The surface covered by the binder was made of a helix, a stretch of β-sheet and neighbouring loops, where exposed hydrophobic side chains lay among charged ones. It belonged to a type II toxin-antitoxin system RelE/ParE family toxin from an unclassified Rhizobium.

Target sequence: MGYTLRPQAERDIIEAVKYIADHNPVAARRLRIDLLETMRRLGDMPMLGRHRDGTAEDLRSFPEGSYLIFYRVVKDGVAIIRVLHAARDWSNAMREPRY

The starting design was a helical minibinder of 94 residues: FMSRLYAAFYKQLMKAAKKYGKSKAEAEKMSNDAHDAIAGAKNPDEFLEALKRFLKEYKEKHPEMAEVVDELLEFLNDPEFQKALEEAKRELAQ

All structures and all gains or losses in binding described here were computed, not measured.

The binder's first helix lay against the target's Thr38, Arg41, Met45, Met47, Leu48 and Phe62. Its second helix followed the target loop from Leu48 to His51, and its C-terminal end reached the target's Arg30. Each variant was built on the best design so far, the incumbent, and compared with it. Changes always refer to binder residues.

The first variant, p.Asp36Glu, lengthened a second-helix residue that formed a salt bridge with the target's Arg50. It came out level in the prediction and was not kept. Glutamate preserved the bridge and also lay against the arginine, suggesting that either acid could supply the charge.

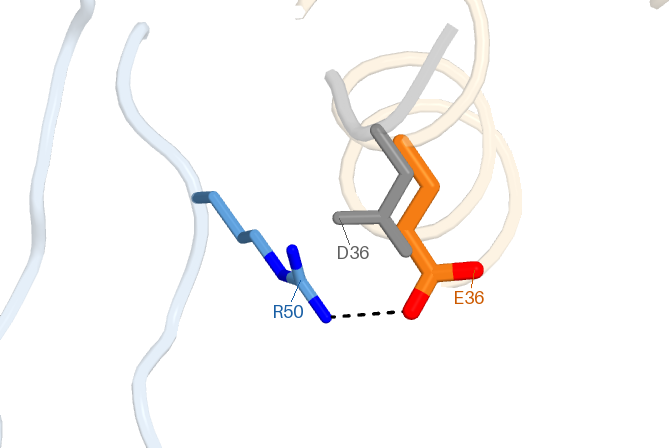
The p.Asp36Glu change beside target Arg50, with the old side chain gray, the new one orange and target residues blue. The close-ups each come from a single predicted structure, whose polar contacts are dashed; the text counts only contacts that most of the models share.

In the same helix, p.His35Glu replaced a ring that hydrogen-bonded to the backbone of target Leu48 and touched Gly49, Arg50 and Phe62. The change was predicted to be harmless, and the incumbent stayed. Glutamate bonded to the backbone of Arg50 instead, so one polar contact may simply have paid for another.

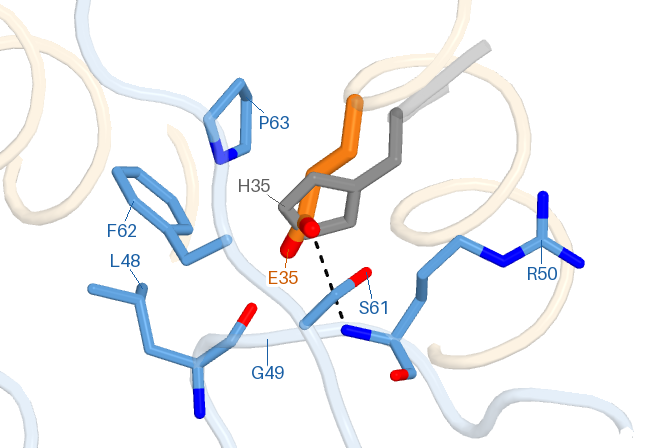
The p.His35Glu change with target Leu48 to Arg50 and Ser61 to Pro63.

Lys11, in the first helix, rested against the target's Met45 and was the site of p.Lys11Leu. This variant performed like the incumbent in silico and was set aside. Leucine touched the same methionine, probably offering little beyond what the hydrocarbon stem of lysine had provided.

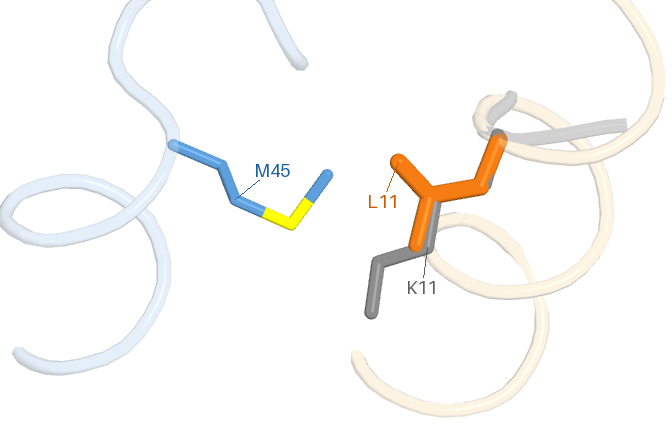
The p.Lys11Leu change next to target Met45.

Nearby, p.Tyr10Met removed a ring that lay across the target's Met45, Met47 and Leu48. Predicted binding was about the same, so tyrosine remained. Methionine only grazed Leu48, and the contacts did not explain why that loss cost so little.

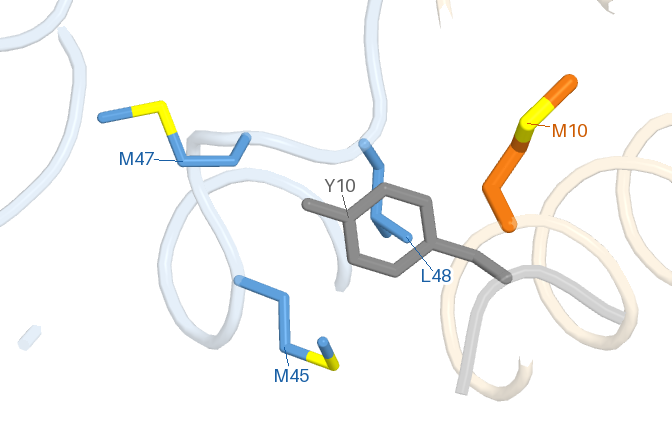
The p.Tyr10Met change facing target Met45, Met47 and Leu48.

With p.His35Asn, the histidine that bonded to the target's Leu48 backbone and touched Gly49, Arg50 and Phe62 gave way to an amide. The variant outperformed the starting design in silico by a wide margin and became the incumbent. Asparagine kept the Leu48 bond and the Gly49 and Arg50 contacts but left Phe62, while binder Ile38 gained contact with target Pro63. Unlike glutamate, asparagine can donate a hydrogen bond, and doing so with less bulk than histidine may have let the helix settle more closely.

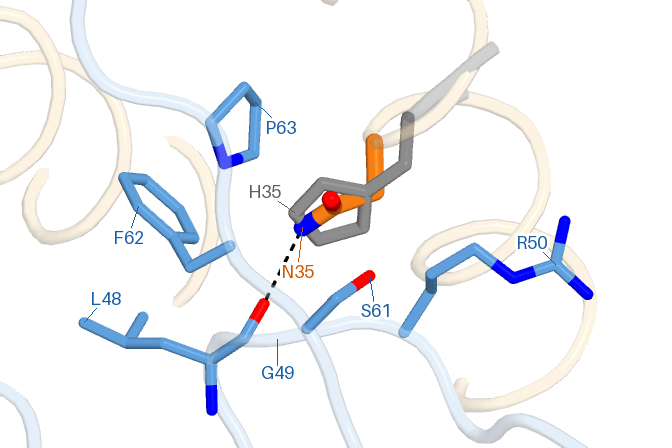
The p.His35Asn change among target Leu48 to Arg50 and Ser61 to Pro63.

In the fourth helix, p.Asn77Glu altered a residue with no lasting target contact. The prediction was essentially unchanged, and the variant was dropped. Glutamate also stayed clear of the target, which probably left its charge without effect.

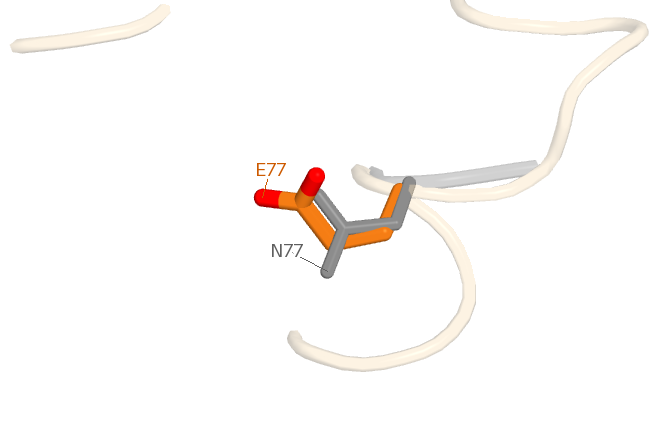
The p.Asn77Glu change, with no target residue near enough to draw.

The change p.Lys11Leu was then made in the Asn35 background, where lysine still touched target Met45. It came out even with the incumbent in the prediction and was not retained. Leucine again merely took over the Met45 contact.

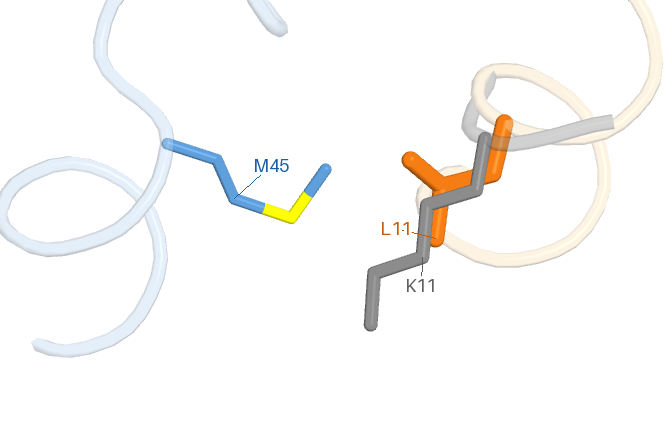
The p.Lys11Leu change against target Met45.

The variant p.Met2Lys + p.Leu92Ala altered both ends of the binder, where Met2 touched the target's Pro63 and Glu64 and Leu92 leaned on its Arg30. It was a poorer predicted binder and was discarded. Lysine shifted to Phe62, alanine scarcely reached Arg30, and binder Ile38 lost Pro63. Either change could have been responsible.

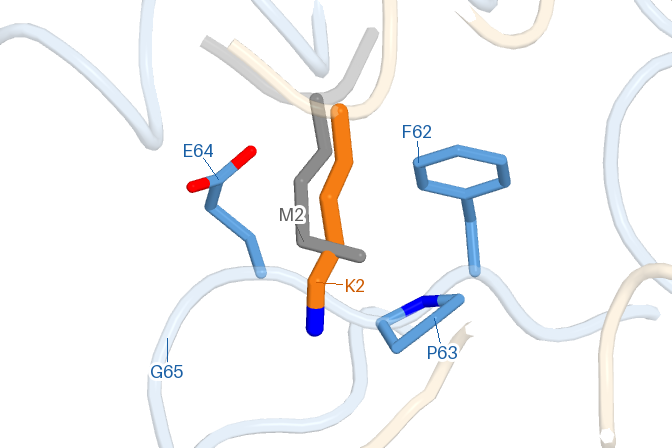
The p.Met2Lys change near target Phe62 to Gly65.

Next, p.Tyr10Leu + p.Ile38Trp changed the tyrosine over target Met45, Met47 and Leu48 together with the second-helix isoleucine on target Pro63. This variant came out far behind in the prediction and was not kept. Leucine lost Met47, tryptophan touched both Phe62 and Pro63, and the binder's first two residues lost their hold around Pro63 and Glu64. The large indole may have crowded them out, although neither change was tested alone.

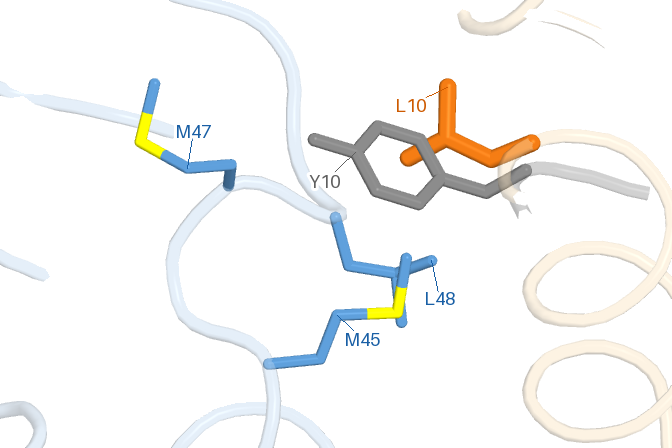
The p.Tyr10Leu change beside target Met45, Met47 and Leu48.

In p.Tyr6Leu + p.Ala39Val, the residues replaced were a first-helix tyrosine spanning target Leu48 and Phe62 and a loop alanine touching target Pro63. The variant was expected to be a weaker binder, so the incumbent stood. Valine stayed on Pro63, but leucine reached only Phe62. Losing the ring that joined two hydrophobic parts of the target was a plausible cause, though not an isolated one.

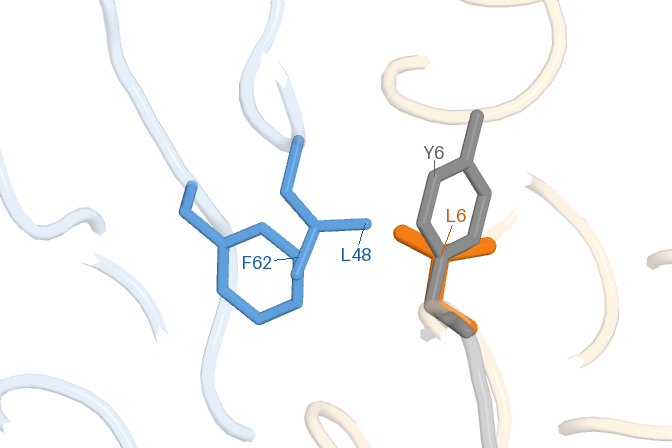
The p.Tyr6Leu change with target Leu48 and Phe62.

Asn32, in the second helix, lay against target Arg50 and hydrogen-bonded to the His51 backbone. Replacing it through p.Asn32Tyr was predicted to be harmless but brought no gain, and asparagine stayed. The ring rested on Arg50 and His51, perhaps making up in surface contact for the lost bond.

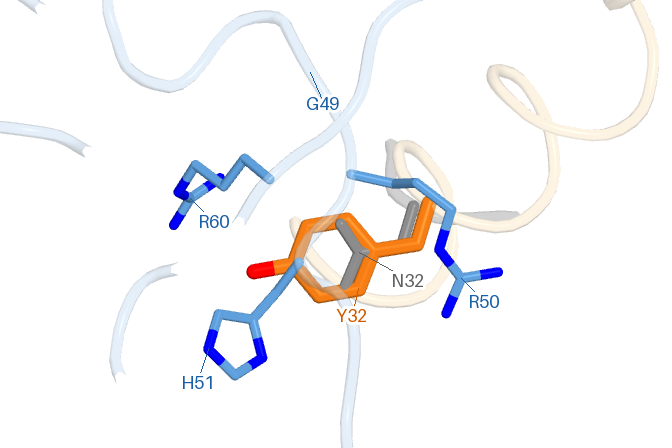
The p.Asn32Tyr change near target Gly49, Arg50, His51 and Arg60.

On its own, p.Met2Lys again removed the methionine lying against target Pro63 and Glu64. The variant underperformed in silico and was dropped. Lysine touched Phe62 and Pro63, and binder Ile38 once more lost Pro63. A charge beside these nonpolar residues was probably unfavourable, and this change could have accounted for the earlier result with p.Leu92Ala.

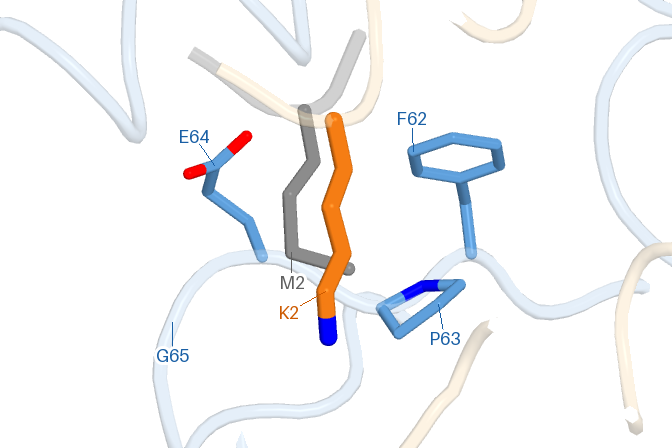
The p.Met2Lys change alongside target Phe62 to Gly65.

At the N-terminus, p.Phe1Met replaced a residue whose backbone hydrogen-bonded to target Glu64. It was a better predicted binder and took over as the incumbent. The backbone of Met1 bonded to target Glu37 instead, binder Met2 left Pro63 and Glu64, and binder Gly40 formed a backbone bond with target Gly65. That last bond had also appeared in variants that gained nothing, so the benefit more likely came from repositioning the terminus.

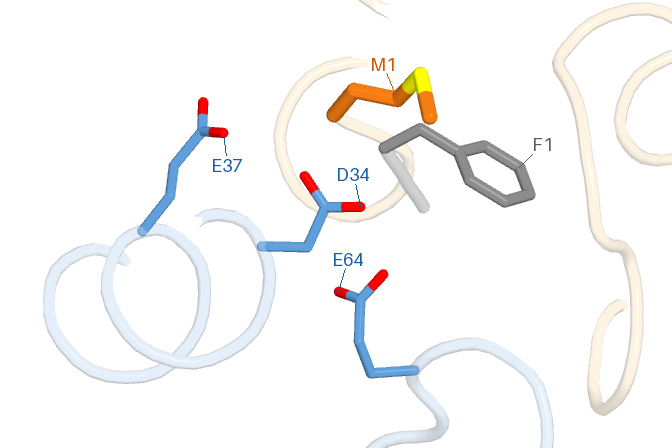
The p.Phe1Met change with target Asp34, Glu37 and Glu64.

In the fifth helix, p.Glu91Met removed an acid that sat near the like charge of target Glu37 and bonded through its backbone to target Arg30. The variant tied with the incumbent in the prediction and was not adopted. The backbone bond survived, and any repulsion that was relieved had apparently been weak.

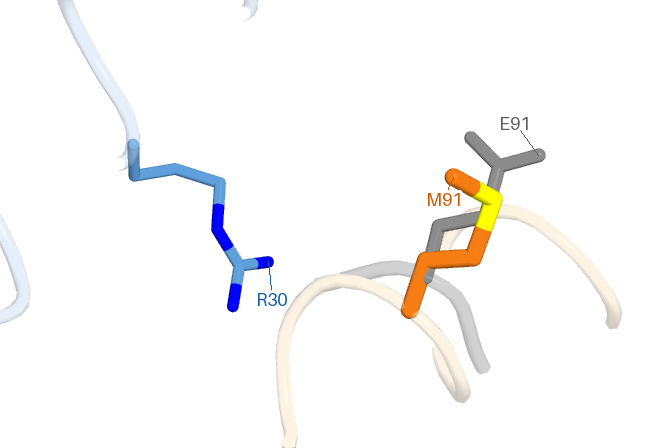
The p.Glu91Met change beside target Arg30.

The variant p.Ser31Asn + p.Ala39Val changed a second-helix serine that only brushed target Leu48, along with the alanine on target Pro63. It came out ahead in the prediction, and both changes were carried forward. Asn31 hydrogen-bonded to the Leu48 backbone, valine kept the Pro63 contact, and binder Asn35 added a bond to the Arg50 backbone. Fuller pairing with the loop's backbone was a likely reason, but the credit could not be divided between the changes.

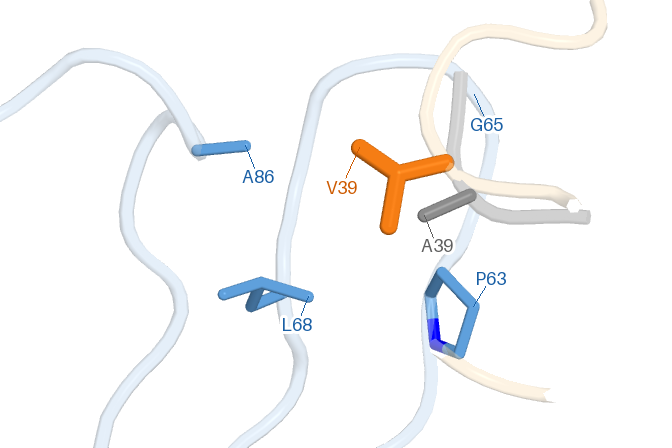
The p.Ala39Val change among target Pro63, Gly65, Leu68 and Ala86.

Then p.Tyr6Arg + p.Asn35Ser replaced the tyrosine across target Leu48 and Phe62 and the asparagine bonded to the target's Leu48 and Arg50 backbone. The variant was expected to be a much weaker binder and was discarded. Arginine touched only Phe62, while serine touched Arg50 without making either bond. Hydrophobic cover and hydrogen bonding were lost together, and both may have mattered.

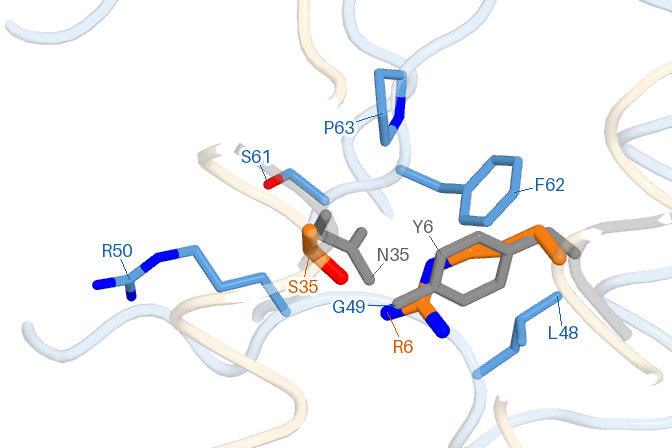
The p.Tyr6Arg and p.Asn35Ser changes with target Leu48 to Arg50 and Ser61 to Pro63.

Another change to the lysine on target Met45, p.Lys11Tyr, left predicted binding much as it was and was not kept. Tyrosine made no persistent target contact, which suggested, as leucine had, that this position contributed little.

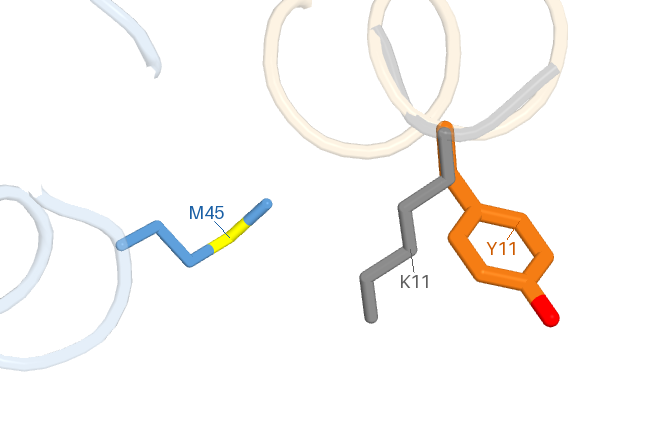
The p.Lys11Tyr change near target Met45.

With p.Asn32Ser, the asparagine touching target Arg50 and bonded to the His51 backbone was shortened. The variant matched the incumbent in silico without displacing it. Serine kept only the Arg50 contact, so the His51 bond seemed dispensable even without a ring to compensate.

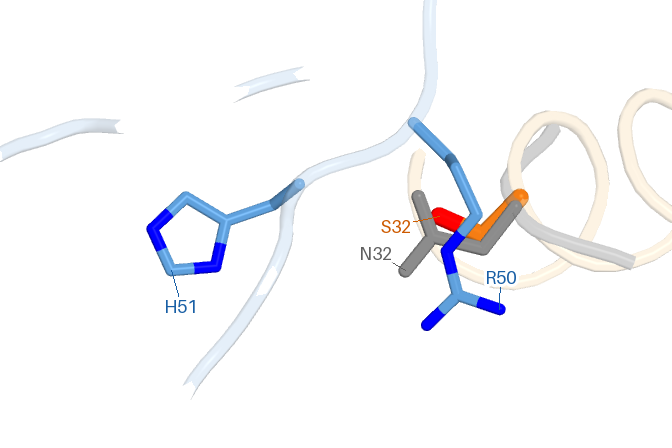
The p.Asn32Ser change beside target Arg50 and His51.

The change p.Glu91Arg reversed the charge of the residue near target Glu37 whose backbone bonded to target Arg30. It was predicted to be neither helpful nor harmful, and the incumbent remained. Arginine made only glancing contact with either residue, suggesting that the site was too peripheral for charge to matter.

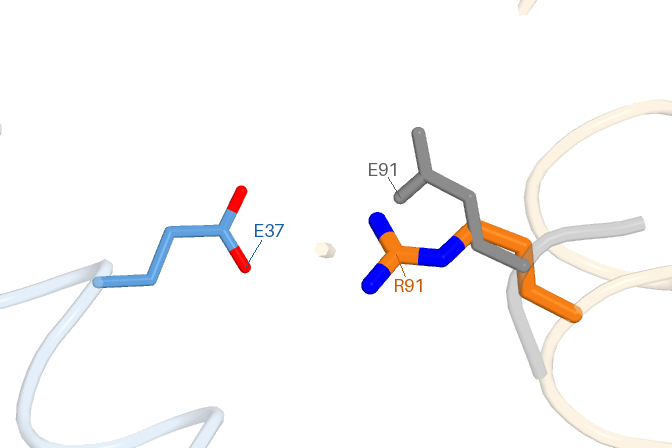
The p.Glu91Arg change near target Glu37.

The best design overall was therefore p.Phe1Met + p.Ser31Asn + p.His35Asn + p.Ala39Val, a far better predicted binder than the start, with a confidently modelled interface.

Final sequence: MMSRLYAAFYKQLMKAAKKYGKSKAEAEKMNNDANDAIVGAKNPDEFLEALKRFLKEYKEKHPEMAEVVDELLEFLNDPEFQKALEEAKRELAQ

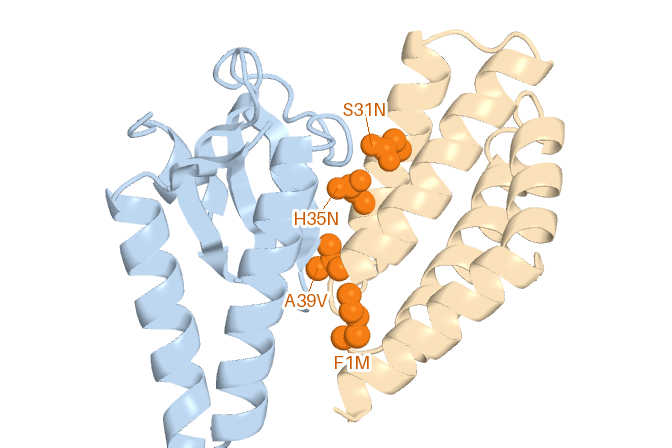
The final complex, with the target pale blue, the binder pale orange and the side chains that differ from the start as orange spheres.

Above all, the predictions favoured a compact amide at binder position 35 that hydrogen-bonded to the target's Leu48 to Arg50 backbone. They also favoured methionine at position 1 and, as a pair, Asn31 on that same loop with Val39 on target Pro63. Binder Tyr6 across target Leu48 and Phe62 and Ile38 on Pro63 appeared worth keeping, though both were changed only in combinations. Either acid served at position 36 opposite target Arg50, while positions 11, 32, 77 and 91 tolerated every change tried, and position 10 accepted methionine. The predictions argued against lysine at position 2 and, less specifically, against the combinations that put tryptophan at 38, serine at 35, or leucine or arginine at 6.